# Reshaping a minibinder against a DUF4157 domain

A tryptophan on one of the target's helices offered a broad aromatic surface, around which the starting binder gathered methionine and phenylalanine side chains. The target was a DUF4157 domain-containing protein from Bacteriovoracaceae, and the binder was a helical miniprotein of 71 residues. All structures and effects on binding described here were computed, not measured.

Target sequence: MKKLSLFLLTVMSLNLFANGPAPAQLRYTEEFILEQVLKLKNWEYRPDVPMPSFHYASKTPLEVFQNAIEEQWGMRPDLITNAFAVKHNMIFILDEAVYYESKGRCMDDSVAHELTHYVQSKYRGWDMNDDSLEWDAIDIQTQFREKFCK

Starting binder: MRAAFDRSDDLQAVKFLFRRARKTAARYPPDSELGQFAQAILAMSLREFDRAYQEGGFDPELLDKLLFGPQ

This is the structural model for those sequences.
Amino acid sequence: MKKLSLFLLTVMSLNLFANGPAPAQLRYTEEFILEQVLKLKNWEYRPDVPMPSFHYASKTPLEVFQNAIEEQWGMRPDLITNAFAVKHNMIFILDEAVYYESKGRCMDDSVAHELTHYVQSKYRGWDMNDDSLEWDAIDIQTQFREKFCK
Amino acid sequence: MRAAFDRSDDLQAVKFLFRRARKTAARYPPDSELGQFAQAILAMSLREFDRAYQEGGFDPELLDKLLFGPQ
């Protein structure tokens, strides 16, 4: 057991370090995804509302995410995950290609999810503590995925 | 909705689930099964939660009550 485990760990460790996680690529622009989110909601685009900034995990220091989300979540997360930081108008996206490939998803549908939170908050001023808003975002994400990720 | 949640990005659900766990821990006694479940989730880091979720380590009935039960 120990000798086999040590050999397997050595081989696996070399492969992990050598291959590091590859970033996912969007199939569509962030602006196109917003357009489709709005179309699915039957809402008009509002050019007077500032676009969020987009922050992909592979290029984002963890501290930037923690500082942006701490007040909203009541904690400092130990990894970057998909989120919309309302106060900072920032979207964070986990961009590991293997994650989306293994789930039968495309990263674009995660962007659609967080853009739904953006328009819920910045277009409509809805209370982001309302749990129904997560179901709305999941519904929009699912419709986007079925239409554009297949 | 449950099927749609199961197919959502697992990491996106973490924020929602932690918010629900806080509400559940506030509503149910800490010696109840659901209260203990909520407290266990709140004690996890995001890495610990992600690992447990991916490994199927959560009782699906308790998870359902946490996600969809009264606030």

That tryptophan, W135, lay a helical turn from the target's D131, which paired with the binder's R19, R20 and K23. Binder helix 4 met a target loop around D78. Throughout, residues numbered up to 71 are the binder's, and higher numbers are the target's. Each trial was compared with the baseline, the best design so far.

## Around the start of helix 2 and the target's D78 loop

Trial 1 combined D9→E with L46→Q and was predicted to weaken binding. D9 had hydrogen-bonded to the target's N82, Y99 and S110, while L46 had rested against M75, P77 and L79. A longer acid or a polar replacement for leucine may have fitted poorly, but the variant could not be placed reliably.

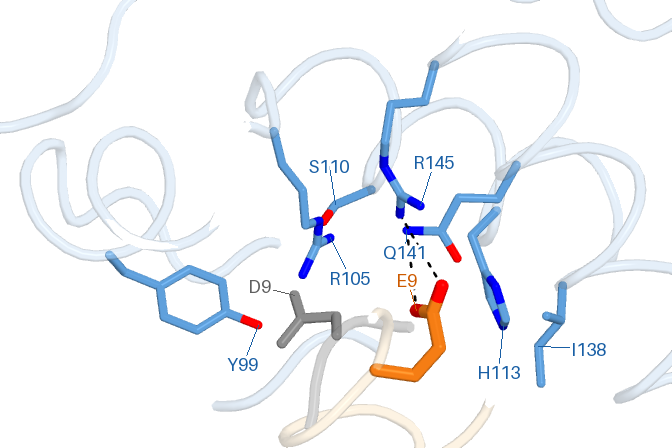
D9→E near target Y99, R105 and S110, with the old side chain gray, the new one orange and target residues blue. Each close-up shows one of several predicted models, with close polar atoms joined by dashes; the discussion ignores those that don't recur across predictions.

With S8→G and R47→Y in trial 2, the modelled interface deteriorated sharply. S8 had touched the target's I138, and R47 had lain along D78 and L79. No dependable pose emerged, so a loosened binder loop and an ill-fitting aromatic ring were only possible explanations.

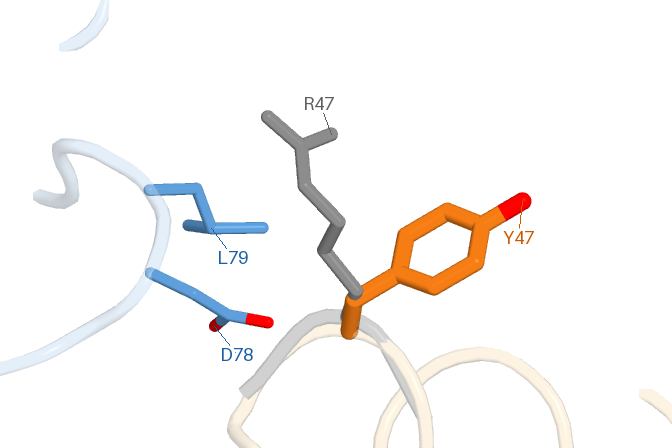
R47→Y beside target D78 and L79.

Trial 3 introduced L11→Y, R22→V and R47→N, leaving predicted binding about the same. Tyrosine kept the contact with target L94, reached N82 and Y99, and hydrogen-bonded to E96. Valine gave up the arginine's bond to the W73 backbone, and asparagine retained part of the hold on D78. Gains and losses may have cancelled.

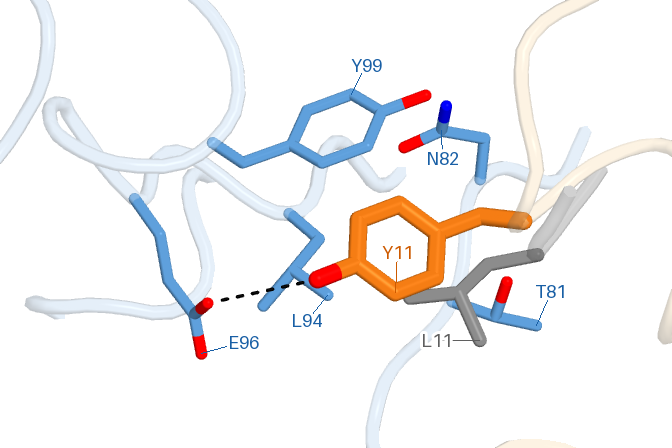
L11→Y among target T81, N82, L94, E96 and Y99.

## The nonpolar surfaces at target W135 and M75

M1→W and F18→M, in trial 4, made little difference to the modelled interface. The new tryptophan lay against target W135 as methionine had, while M18 only grazed M75. Position 18 apparently did not require a phenyl ring.

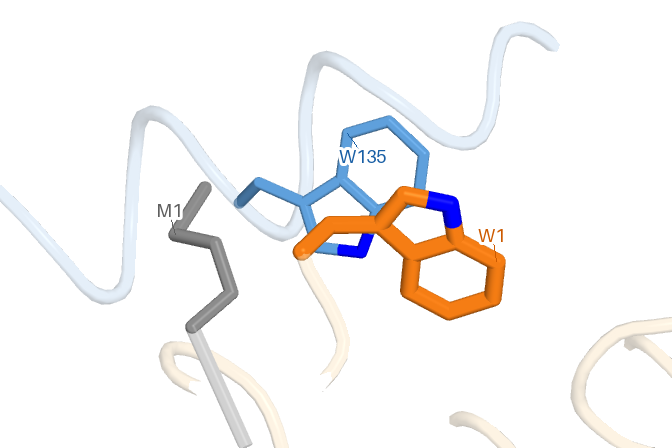
M1→W beside target W135.

In trial 5, S8→T, L46→T and F68→I left predicted binding essentially level. T8 lost the contact with target I138, and I68 no longer reached W135. T46 kept P77 and the backbone hydrogen bond to D78, but not M75 or L79. The contacts did not explain why these losses cost so little.

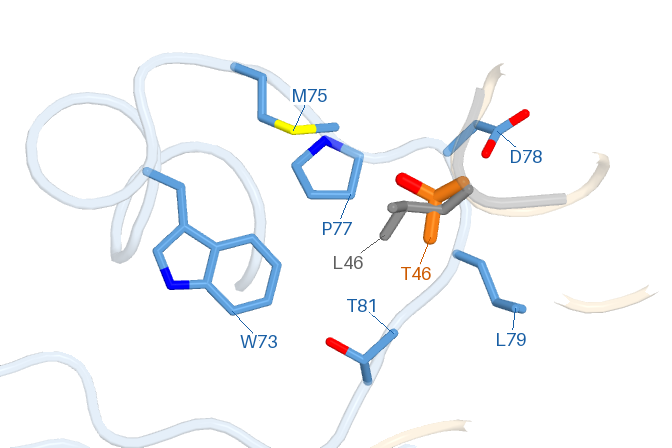
L46→T with target M75, P77, D78 and L79.

Trial 6 brought together F5→W, D9→I and L46→D, and was predicted to weaken binding greatly. The variant had no trustworthy pose. Isoleucine could not supply the side-chain hydrogen bonds of D9, and aspartate at 46 would have put a charge among nonpolar target residues, close to the acidic D78. Enlarging F5 against W135 may also have contributed.

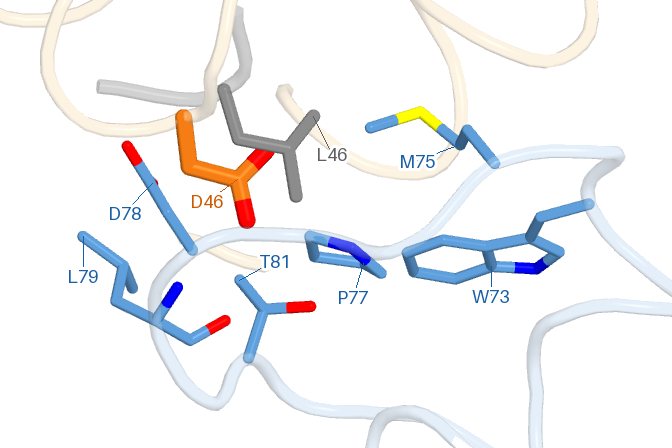
L46→D near target M75, P77, D78 and L79.

## Along binder helices 2 and 4

The modelled interface deteriorated in trial 7, which paired D10→T with F16→K. D10 had formed a salt bridge with target K103, and F16 had nestled against D131, E134 and W135. Lysine might seem suited to those acids, but it lacks a flat packing surface. Either loss could have mattered, and the new arrangement remained uncertain.

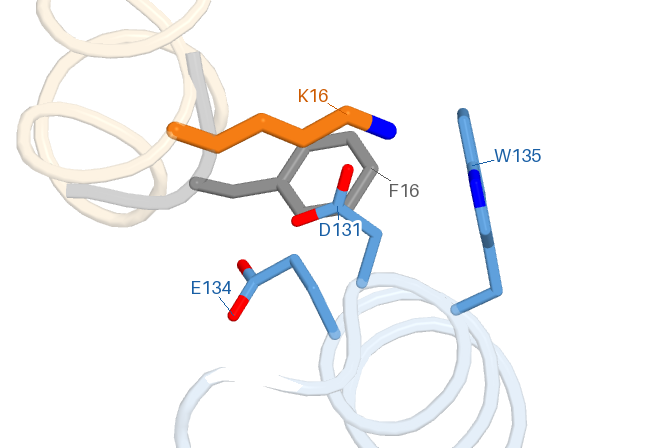
F16→K beside target D131, E134 and W135.

L46→H and Q54→D, in trial 8, were predicted to weaken binding substantially. Histidine placed a polar ring where leucine had met the target loop, and aspartate replaced a glutamine bonded to target K103. Any attraction to that lysine seemed insufficient, though no reliable pose was available to check.

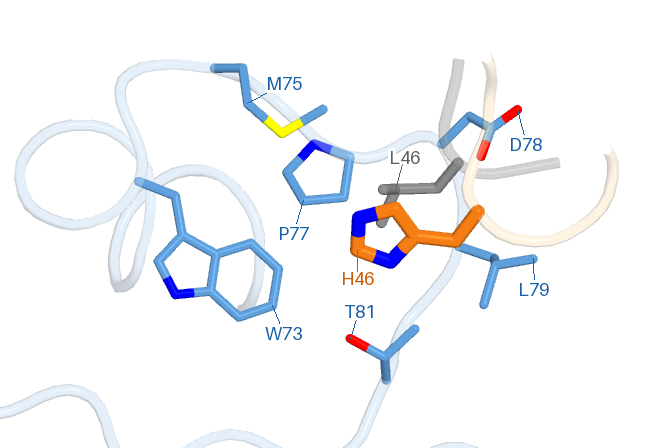
L46→H near target W73, M75, P77 and L79.

Trial 9 made the substitutions L11→G, R20→Y and S45→L, and the modelled interface deteriorated severely. The original side chains had provided packing against target L94, a salt bridge to D131 and a hydrogen bond to D78, respectively. Glycine may also have destabilized helix 2, but the variant's placement was too uncertain to separate these causes.

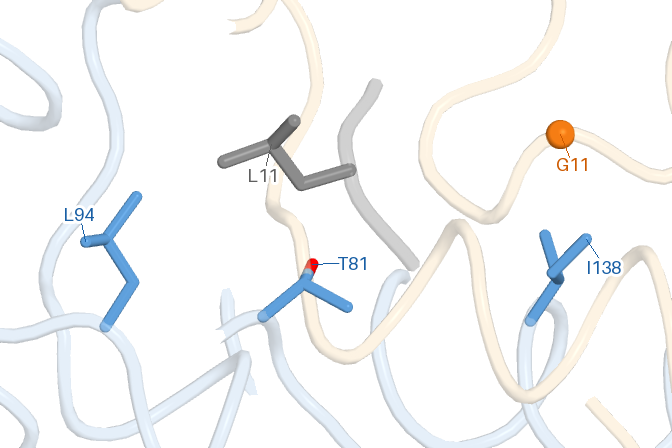
L11→G, with the variant laid onto the earlier design's pose, near target T81, L94 and I138.

After Q12→L and R22→K in trial 10, predicted binding hardly moved. Leucine stayed against target H113 but forfeited hydrogen bonds to E114 and Q141, and K22 found no lasting partner. Polar groups must shed water to pair up, so the lost bonds may have offered little net benefit.

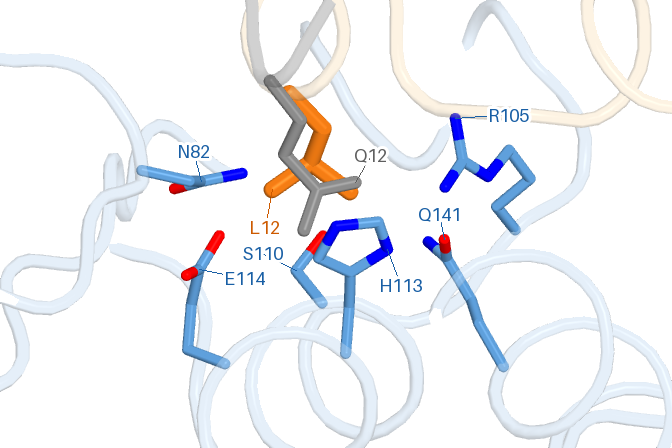
Q12→L among target N82, H113, E114 and Q141.

## Between target W73 and T81

Trial 11 paired K15→V with D50→L and was predicted to strengthen binding greatly. Valine kept the contact with target W73 and added T81. L50 just brushed L79, where aspartate had made no steady contact. Elsewhere, D9 gained contact with R105, while R19 lost its salt bridge to D131. Removing an acid near the D78 loop may have helped, although these modest changes did not fully explain so large a gain. Both substitutions entered the baseline.

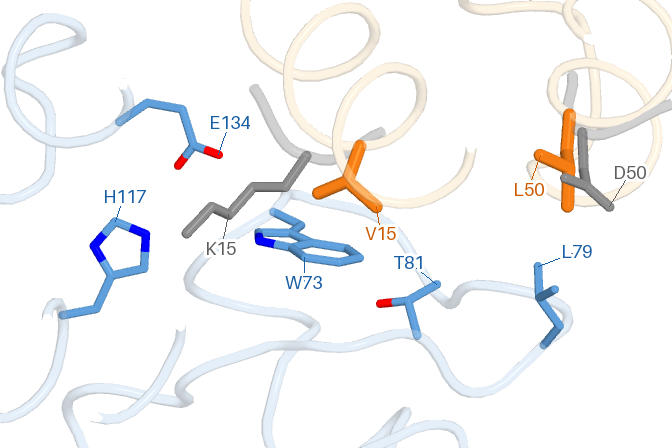
K15→V and D50→L with target W73, L79 and T81.

With S8→M, V15→K and F18→H in trial 12, the modelled interface improved. Methionine traded serine's backbone hydrogen bond to target R105 for packing against E134 and I138. The restored lysine touched W73 and T81 and bonded to the N82 backbone, while histidine kept the M75 contact. Nearby, A4 reached W135, and R7 reached I138 and T142. Closer packing along this target helix plausibly helped. All three substitutions were carried forward alongside L50, so valine at 15 had not been indispensable.

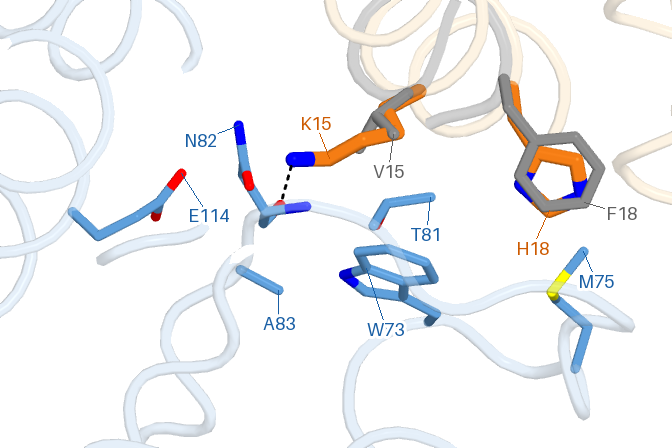
V15→K and F18→H with target W73, M75, T81 and N82.

## The binder's N-terminal segment and the start of helix 4

Trial 13, comprising R7→Q, F16→Y and Q71→M, was predicted to weaken binding. R7 had lain against target I138, formed a salt bridge with D139 and hydrogen-bonded to T142. The shorter, neutral glutamine kept only the backbone bond to R105. Y16 added contact with W135, and M71 lost a faint touch on D131. Losing arginine was a likely cause, though it was not tested alone.

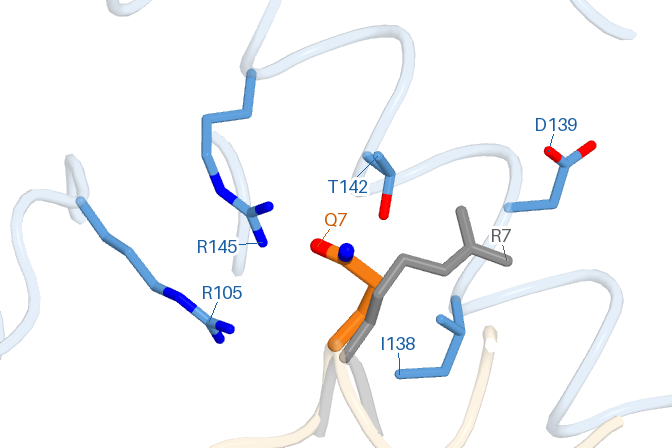
R7→Q near target R105, I138, D139 and T142.

M8→L, L46→H and R47→W made the modelled interface deteriorate markedly in trial 14. L8 kept target I138 but lost E134, H46 shifted to W73 and M75 without the backbone bond to D78, and W47 held D78 less extensively than arginine had. A4 and R7 also lost packing, suggesting a poorer fit at both the target helix and its loop.

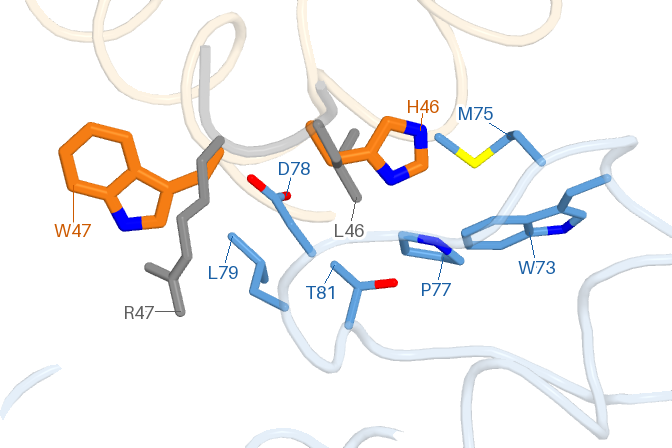
L46→H and R47→W with target W73, M75, D78 and L79.

In trial 15, R7→P, M8→L and H18→N were predicted to weaken binding considerably. Proline preserved the backbone bond to target R105 but none of arginine's other contacts. Leucine again missed E134, and asparagine fell away from M75. Each replacement was shorter than its predecessor, so lost reach may have been the common problem.

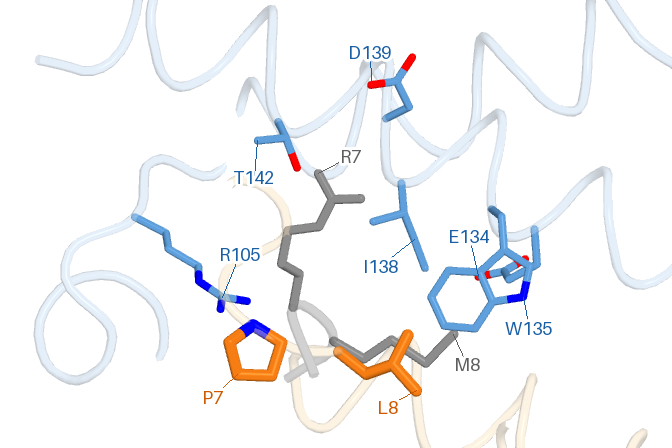
M8→L and R7→P near target R105, E134, I138 and D139.

Trial 16 combined M1→D with R47→S, and the modelled interface improved. D1 still lay against target W135. Serine gave up arginine's packing on D78 and L79, but kept the backbone hydrogen bond and bonded to D78 through its hydroxyl. The binder's Q71 also engaged D131. A small donor may have suited the loop's aspartate, although neither substitution was isolated. Both joined the baseline.

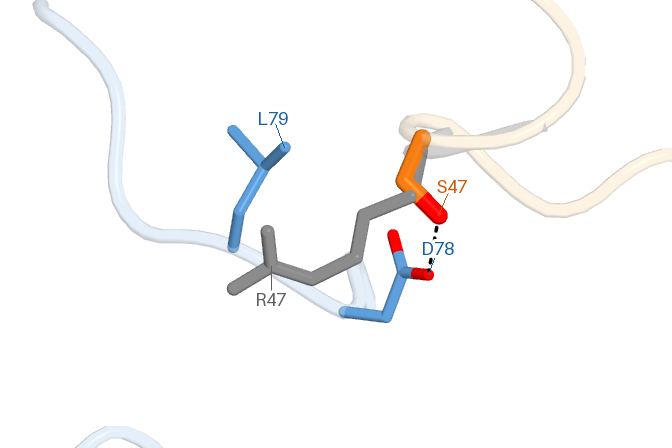
R47→S beside target D78 and L79.

L46→G and L67→M, in trial 17, were predicted to weaken binding sharply. Glycine retained the backbone bond to target D78 but had no side chain to meet L79, and M67 lost a marginal contact with W135. L11 and K15 also parted from T81. The backbone bond at 46 may have needed supporting side-chain packing.

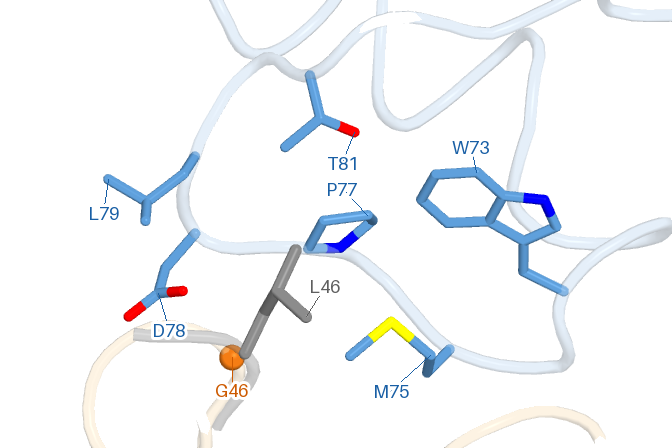
L46→G near target P77, D78, L79 and T81.

With D1→E and R7→Q in trial 18, the modelled interface deteriorated. Glutamate maintained the contact with target W135, whereas glutamine again lost I138. D9 lost packing against R105, and Q71 released D131, although D10 gained a salt bridge to K103. The echo of trial 13 pointed toward position 7 without proving it responsible.

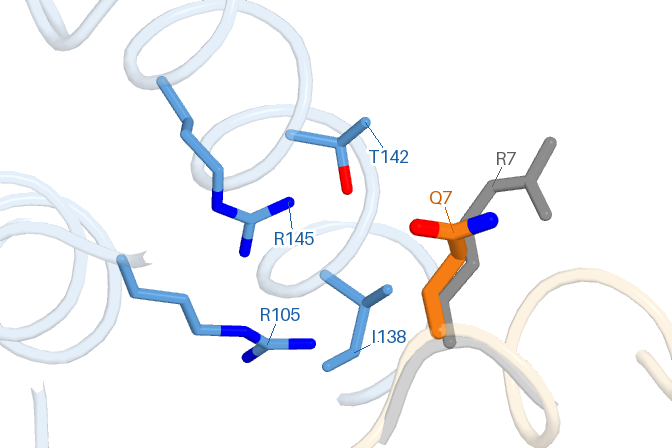
R7→Q with target R105, I138, T142 and R145.

## The whole interface

The best design came from trial 16 and was predicted to bind far more strongly than the starting binder. It carried M1→D, S8→M, F18→H, R47→S and D50→L, with position 15 back at lysine, and its interface was modelled with confidence.

Final binder: DRAAFDRMDDLQAVKFLHRRARKTAARYPPDSELGQFAQAILAMSLSEFLRAYQEGGFDPELLDKLLFGPQ

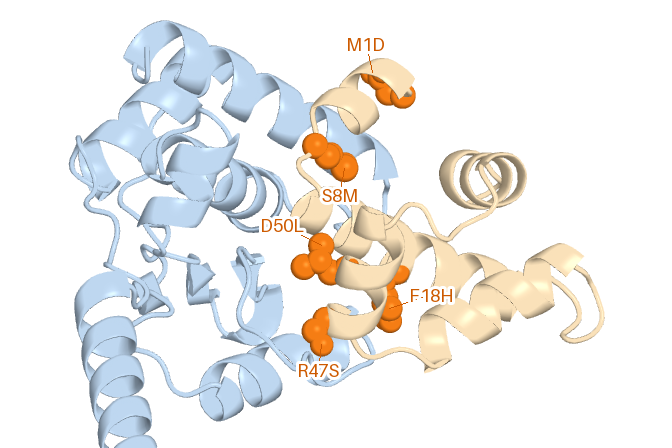
The final complex, with the target pale blue, the binder pale orange and side chains that differ from the start as orange spheres.

Along the target helix bearing W135 and I138, the predictions favored broad packing from binder A4, F5 and F16, together with the long side chains of R7 and M8. Beside this patch, basic residues at 19, 20 and 23 paired with target D131, and aspartate at 9 engaged Y99 and R105. Position 11 accepted leucine or tyrosine, and position 15 could meet W73 with either valine or lysine. Positions 1, 12 and 22 appeared more forgiving.

At the target's D78 loop, the predictions favored small hydrogen-bonding residues at 45 and 47 flanking leucine at 46, with a nonpolar residue at 50. Threonine was the only tolerated replacement tried at 46. The changes to avoid, all judged in combination with others, were shortening R7, putting glycine or leucine at 8, replacing D9, stripping the side chain from 11, charging position 16, placing glycine, glutamine, aspartate or histidine at 46, and adding a large aromatic ring at 47.